# Tuning a minibinder against elongation factor P

The target was elongation factor P from Ktedonobacterales.

Target sequence: MITASDITKGIAIEIKGEPYMVVDWEKFARAQVDPDVKVKLRHIRTHDLVERTLDAHSKLTVVPIERLAAVFTHWDGEFYHFADIGSDNPDDPDEFQLPPEMLGKASKFIVDDLQLNMLVLNSEPVGVELPPSVIIRVKSVDMVGRYWRAIMEGPARLETGLVVMVPHIISPGDLIRVNTENGEYMERITP

Starting binder: MSREEIREEIRRLLRELREARAARRAERRRGGGSSPEEIRRYRRRRRAILAAIRYLLRLLQQQQQ

Predicted starting complex, target first:
């Protein structure tokens, strides 16, 4: 149990019986009293984004989310498989298997050997937390940008299926770094 | 090491980690429980495996080939 003034990014809270991850927050000034808190929330299971404005003294139930380090190993046609590298308890499972719907948009960033956090609620995996950026290979670049001179960027399809606007210097086969929060191109990886 | 060689080594180390965990579970199931020496041995082995995995994951992230 915490108050809205204690909110930080990355904690989980319960609203009307549903679990939400705090993805962002902002306090805005009012005359010398504790400010209201505007929170941006993502539902843990549905991934829906909502915003709420909370009085600073509102009491919030904290949802105890555990983060376990894991490594993506493979897709088997039904589930994404992750090896557990975070647990100190040998009785914990050696791996997690998550269906695509549990990953939501995160699936567009999953590459072999990606290290991430498994999110666990009540001993049940409920999703993943991606690192801030991921390096992904470009599969194809949209030829439309090349036909319409003066266009300095064009869409590229990455090996994971993610579509990203990239500078025209990017070619199929290149590795690029992508921001996992907004899905945007960050840089080309050079050998 | 190429990216593929690094990935194969990570997979080998993940198998080794799984084996270490299984051996530890077997030790715990024995009558009388585990000795402090067995616990220390497991933790040393696990730490070494994880350090190697973390190192190789860093190499992949830096894209050194």
């Amino acid at each position: 149990m915490i108050t809205a003034s204690d909110i930080t990014k990355g904690i989980a809270i319960e609203i009307k019986g549903e679990p939400y991850m705090v993805v962002d927050w902002e306090k805005f000034a009012r005359a010398q009293v504790d400010p209201d808190v505007k929170v941006k929330l993502r539902h843990i299971r549905t991934h829906d984004l909502v915003e709420r404005t909370l009085d600073a003294h509102s009491k919030l139930t904290v949802v105890p989310i555990e983060r376990l380090a894991a490594v993506f190993t493979h897709w088997d046609g039904e589930f994404y498989h992750f090896a557990d590298i975070g647990s100190d308890n040998p009785d914990d499972p050696d791996e997690f298997q998550l269906p695509p719907e549990m990953l939501g948009k995160a699936s567009k960033f999953i590459v072999d050997d990606l290290q991430l956090n498994m999110l666990v609620l009540n001993s049940e995996p409920v999703g993943v937390e991606l690192p801030p950026s991921v390096i992904i290979r470009v599969k194809s670049v949209d030829m439309v940008g090349r036909y319409w001179r003066a266009i300095m960027e064009g869409p590229a399809r990455l090996e994971t299926g993610l579509v990203v606007m990239v500078p025209h210097i990017i070619s199929p086969g290149d590795l690029i770094r992508v921001n996992t929060e907004n899905g945007e191109y960050m840089e080309r990886i050079t050998p | 090491m190429s990216r593929e060689e690094i990935r194969e080594e990570i997979r080998r180390l993940l198998r080794e980690l799984r084996e270490a965990r299984a051996a530890r579970r077997a030790e715990r199931r024995r009558g009388g429980g585990s000795s402090p020496e067995e616990i220390r041995r497991y933790r040393r082995r696990r730490r070494a495996i994880l350090a190697a995995i973390r190192y190789l994951l860093r190499l992949l992230q830096q894209q050194q080939q």

However plausible they seem, all structures and binding effects described here were computed, not measured.

## Arginines along the target's acidic loop

When the first trial put lysine in place of the binder's Arg25, Arg28 and Arg46, predicted affinity fell sharply. These arginines had formed salt bridges with the target's Asp94, Asp91 and Asp88, respectively, and the variant could not be placed reliably. Lysine keeps the charge, so arginine's broader hydrogen-bonding group may have mattered. The starting design remained the incumbent, the best design so far.

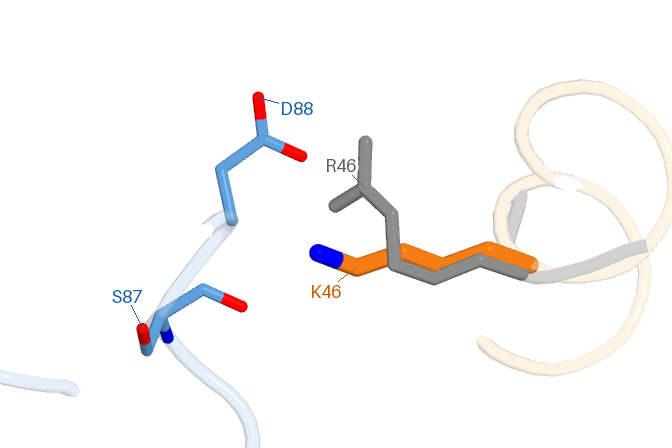
Lysine in place of Arg46, overlaid on the earlier pose near Ser87 and Asp88, with the old side chain gray, the new one orange and target residues blue. Dashes in these pictures mark polar contacts in a single prediction; the text goes by what most predictions agree on, which may be fewer bonds.

The variant with methionine in place of Arg21 and glutamate in place of Arg25 and Arg46 was expected to bind less tightly than the incumbent. Arg21 had hydrogen-bonded to the target's backbone at Asp84 and Ser87. Methionine cannot do that, and the acidic loop probably repelled the glutamates, though no dependable structure emerged to confirm this.

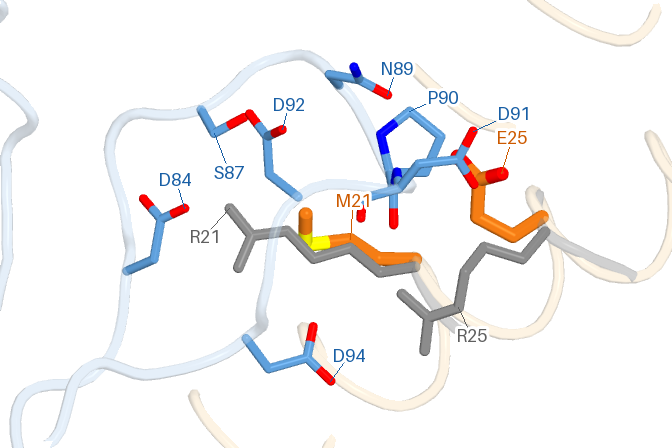
Methionine and glutamate in place of Arg21 and Arg25, overlaid on the earlier pose near target Asp84, Ser87 and Asp94.

Against the target, the variant with glutamine in place of Arg21 and lysine in place of Arg25 was predicted to perform far worse. Its position was uncertain, but the changes may have disturbed Arg21's backbone bonds and Arg25's hold on target Pro90 and Asp94.

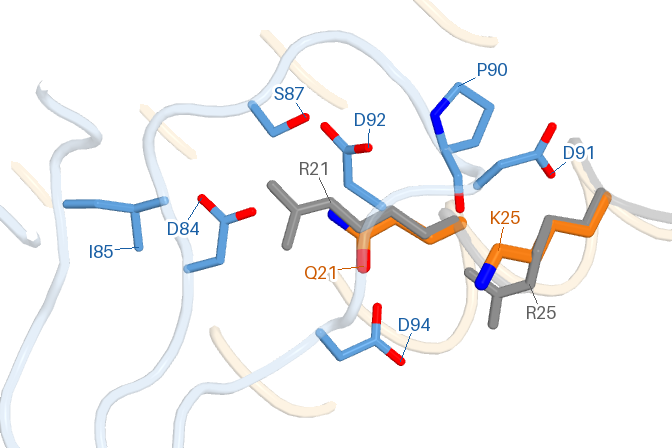
Glutamine and lysine in place of Arg21 and Arg25, overlaid on the earlier pose near target Asp84, Pro90 and Asp94.

## The target's strands and the adjoining loop

With lysine in place of Leu57, what happened to modelled binding was a steep drop. The leucine had rested against target Asp113 and Gln115, whereas the variant found no clear placement. Despite the nearby aspartate, a long, charged side chain apparently suited this spot poorly.

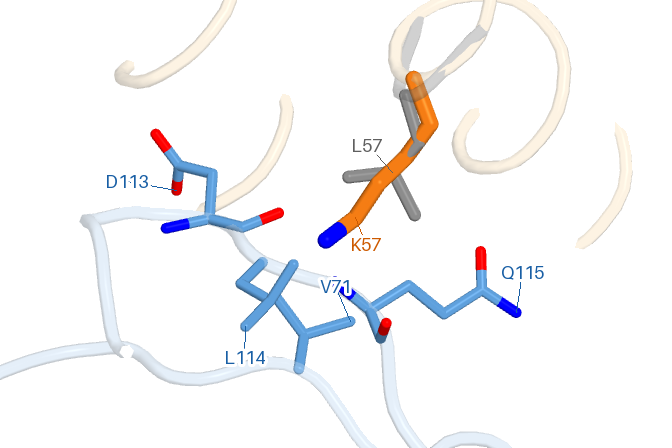
Lysine in place of Leu57, overlaid on the earlier pose near target Asp113 and Gln115.

When the binder took lysine in place of Leu14, tryptophan in place of Arg28 and valine in place of Leu50, predicted affinity fell a long way. The leucines had packed against target Ala83 and Ile85, and Arg28 had paired with target Asp91. Burying a charge, losing a salt bridge or loosening the packing could each have hurt, and no trustworthy pose distinguished them.

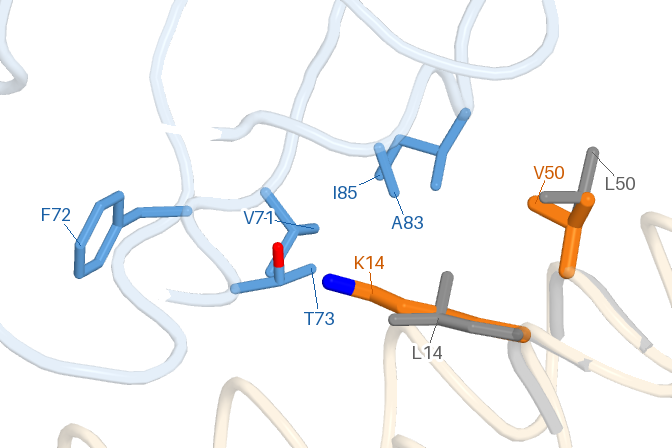
Lysine and valine in place of Leu14 and Leu50, overlaid on the earlier pose near target Ala83 and Ile85.

The variant with glutamine in place of Arg21 and lysine in place of Arg54 was expected to bind much less tightly. Its binding geometry was unresolved. Arg54 had made no consistent target contact, which cast suspicion on the loss of Arg21's backbone bonds without isolating it.

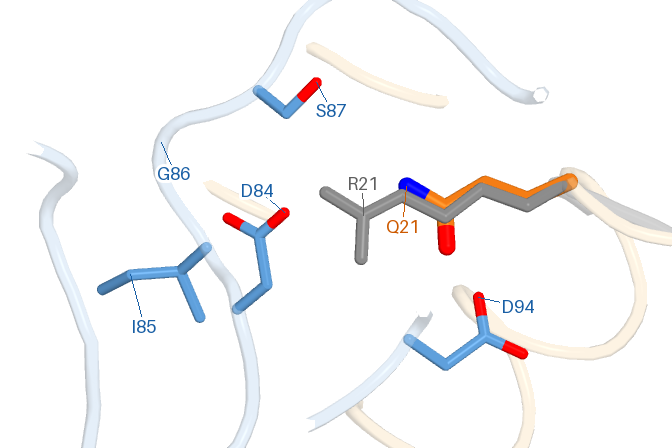
Glutamine in place of Arg21, overlaid on the earlier pose near target Asp84 and Ser87.

With glutamine in place of Arg21, valine in place of Ile39 and lysine in place of Arg46, the binder was predicted to perform far worse against the target. Ile39 had lacked a lasting contact, while both arginines had gripped the acidic loop. Their loss seemed the likelier cause, although the complex could not be modelled with confidence.

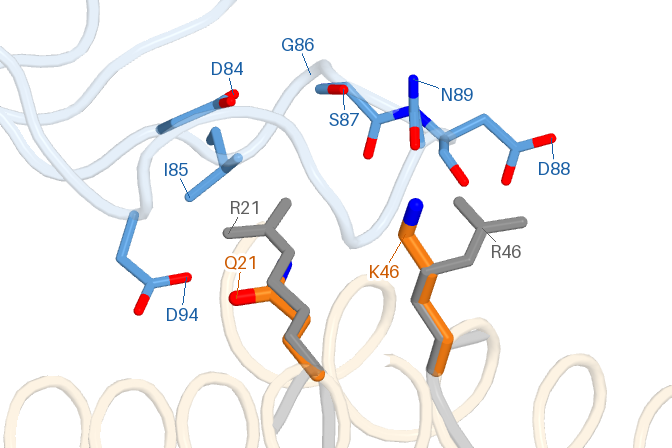
Glutamine and lysine in place of Arg21 and Arg46, overlaid on the earlier pose near target Asp84, Ser87 and Asp88.

What glutamate in place of Leu17 did to computed binding was to lower it greatly. The leucine had only grazed target Asp84 and Ile85, and the variant had no settled pose. Even at such a light contact, a negative charge near the target's aspartates was probably costly.

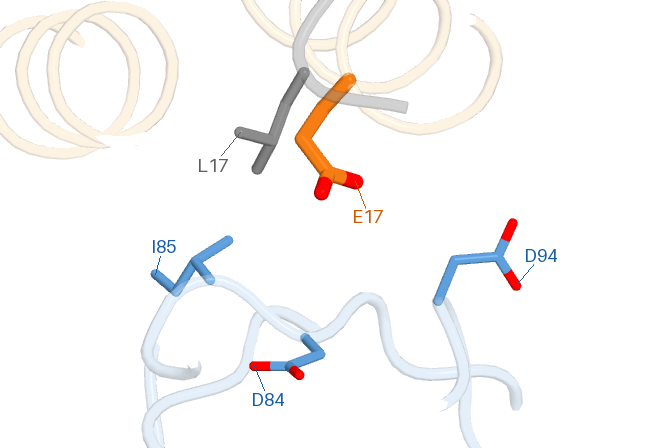
Glutamate in place of Leu17, near target Asp84, Ile85 and Asp94.

## The binder's C-terminal end

When asparagine went in place of Gln61 and serine in place of Gln63, predicted affinity rose. Gln61 had merely brushed target Ile135 and Arg177, as Gln63 had target Ile189. Asn61 now hydrogen-bonded to Arg177 through both backbone and side chain, and Ser63 bonded to target Glu187. Elsewhere, the binder's Arg21 gained a salt bridge to target Asp94. The shorter side chains may have positioned their polar groups better, and both were carried forward in the new incumbent.

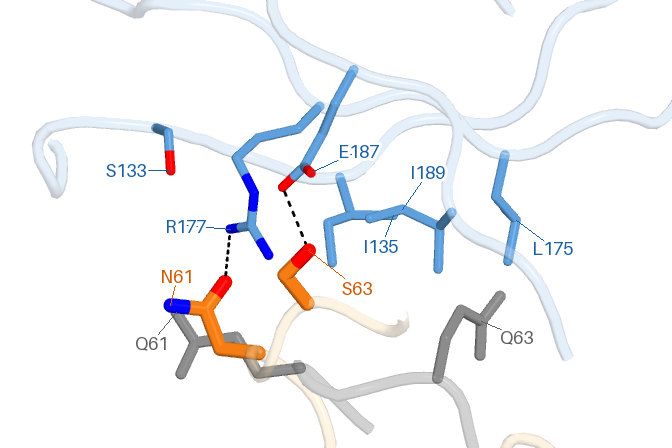
Asparagine and serine in place of Gln61 and Gln63, near target Arg177 and Glu187.

## Around the target's Ile85 and Pro90

The variant with phenylalanine in place of Arg24 and lysine in place of Arg46 and Arg54 was expected to bind far less tightly than this incumbent. Arg24 had lain against target Pro90, Arg46 had held target Ser87 and Asp88, and Arg54 had by now bonded to the backbone of target Ile85. Without a reliable pose, the contacts could not assign blame.

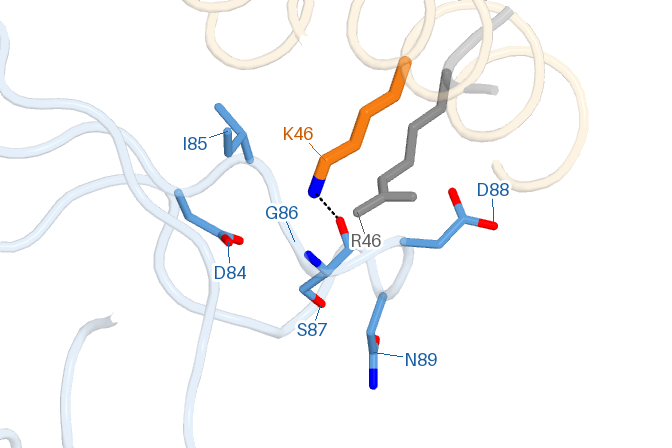
Lysine in place of Arg46, near target Asp84, Ser87 and Asp88.

Against the target, the variant with glutamine in place of Leu50, lysine in place of Arg54 and alanine in place of Leu57 was predicted to perform better. Gln50 kept leucine's packing against target Ile85 and added hydrogen bonds to the backbone there and at Ser87. Lys54 traded a backbone bond for packing against target Ile85 and Gln115, while Ala57 made only light contact. Glutamine's ability both to pack and to bond offered a plausible reason, but no change was tested alone. All three entered the incumbent.

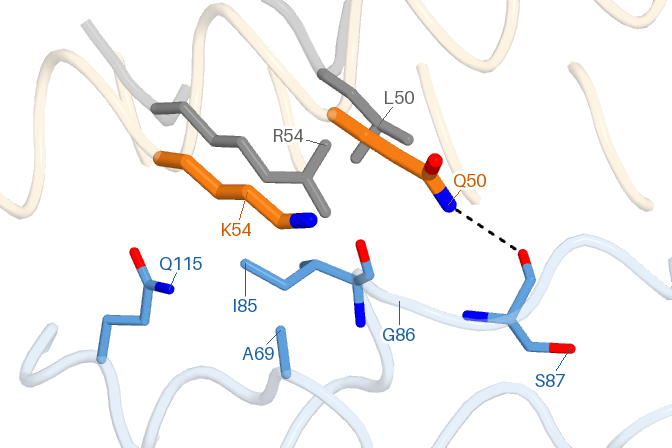
Glutamine and lysine in place of Leu50 and Arg54, near target Ile85, Ser87 and Gln115.

With tyrosine in place of Arg24 and lysine in place of Arg46, what happened to predicted binding was a large decline. Tyr24 still met target Pro90, and Lys46 stayed against target Asp88 while bonding to the backbone of Ser87 and Asn89. These local contacts did not explain the result. Farther away, the binder's Leu14 and Leu17 lost packing against target Ala83 and Ile85, suggesting a shifted fit.

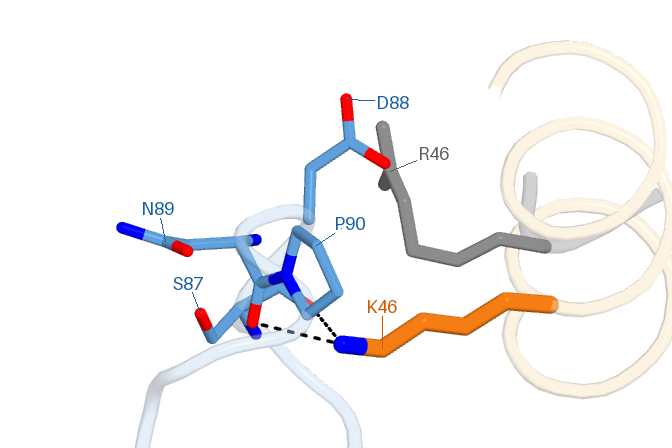
Lysine in place of Arg46, near target Ser87, Asp88 and Asn89.

When the binder received tyrosine in place of Arg11, methionine in place of Leu14 and leucine in place of Arg21, computed affinity fell steeply. In the incumbent, Arg11 had paired with target Asp113, Leu14 had nestled against target Val71 and Ala83, and Arg21 had bridged target Asp84 and Asp94. The variant yielded no credible pose, perhaps because neutral replacements could not supply those salt bridges.

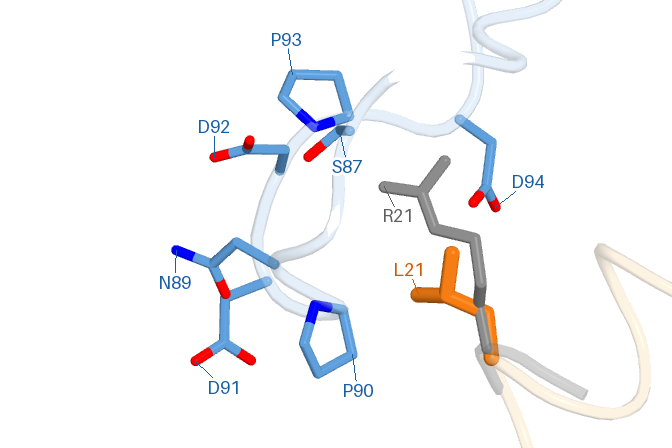
Leucine in place of Arg21, overlaid on the earlier pose near target Asp92, Pro93 and Asp94.

The variant with only phenylalanine in place of Arg24 was expected to bind more tightly, and it became the incumbent. Like the arginine, Phe24 packed against target Pro90, while the binder's Arg46 gained a salt bridge to target Asp84 and Arg25 bonded to the backbone of target Asp92. Aromatic rings often sit well against proline, which may have helped. Both earlier variants with a ring here had also carried lysine at position 46, possibly masking a benefit.

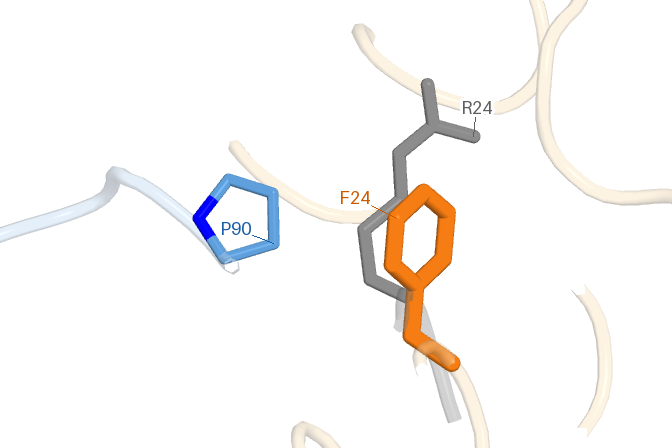
Phenylalanine in place of Arg24, beside target Pro90.

## The second helix beside the target's Ser87

Against the target, the variant with histidine in place of Gln50 was predicted to perform worse than the incumbent. Histidine preserved the packing and backbone bond at target Ile85 but lost the bond to Ser87. Its rigid ring perhaps could not span both sites as the flexible glutamine had.

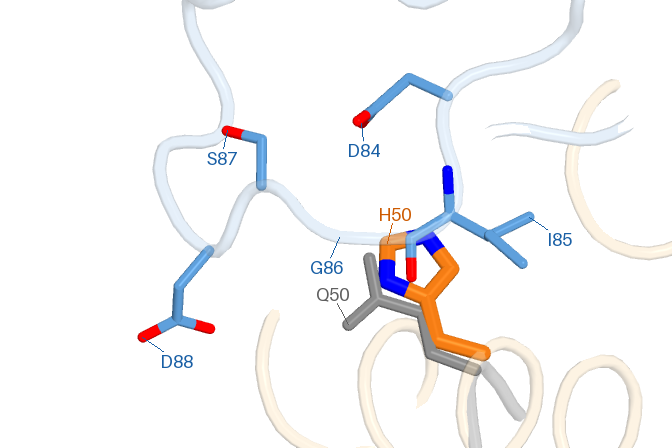
Histidine in place of Gln50, near target Ile85, Gly86 and Ser87.

What happened to modelled binding with lysine in place of Arg46 alone was that it went down. Lysine kept the backbone bond to target Ser87 but lost the salt bridge to Asp84 and the packing against Asp88. Charge alone appeared insufficient, consistent with every earlier trial that had put lysine here.

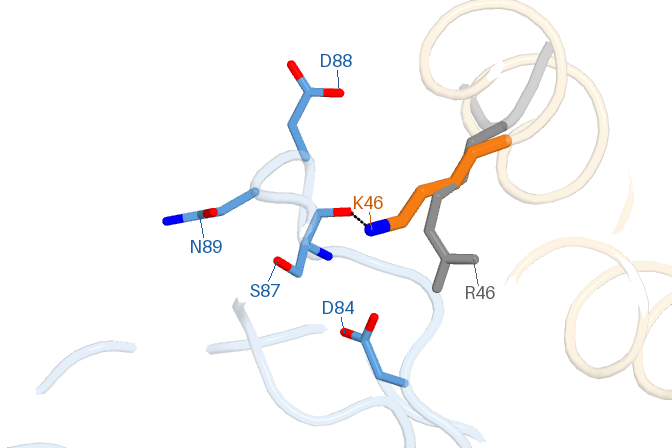
Lysine in place of Arg46, near target Asp84, Ser87 and Asp88.

## The whole interface

The best design carried Phe24, Gln50, Lys54, Ala57, Asn61 and Ser63, and was predicted to bind far better than the starting binder, with a confidently modelled interface.

Final binder: MSREEIREEIRRLLRELREARAAFRAERRRGGGSSPEEIRRYRRRRRAIQAAIKYLARLLNQSQQ

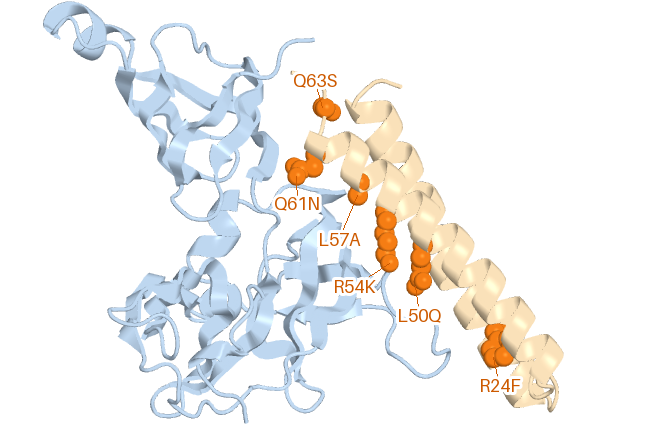
The final complex, with the target pale blue, the binder pale orange and side chains that differ from the start shown as orange spheres.

The predictions favored a binder that met the target's acidic stretch, from Asp84 to Asp94, with arginines at positions 21, 25, 28 and 46, and met target Asp113 with arginines at 7 and 11. For packing, they favored keeping Leu14 against target Val71 and Ala83 and setting phenylalanine at 24 against target Pro90. Glutamine suited position 50, where it could both pack and reach the target's backbone. Lys54 and Ala57 near target Gln115 were supported only together with that glutamine, and the short polar Asn61, bonded to target Ser133 and Arg177, only together with Ser63.

The predictions disfavored acidic side chains facing the acidic loop, lysine at 46 or 57, histidine at 50, and every tested combination that removed Arg21 or Arg25.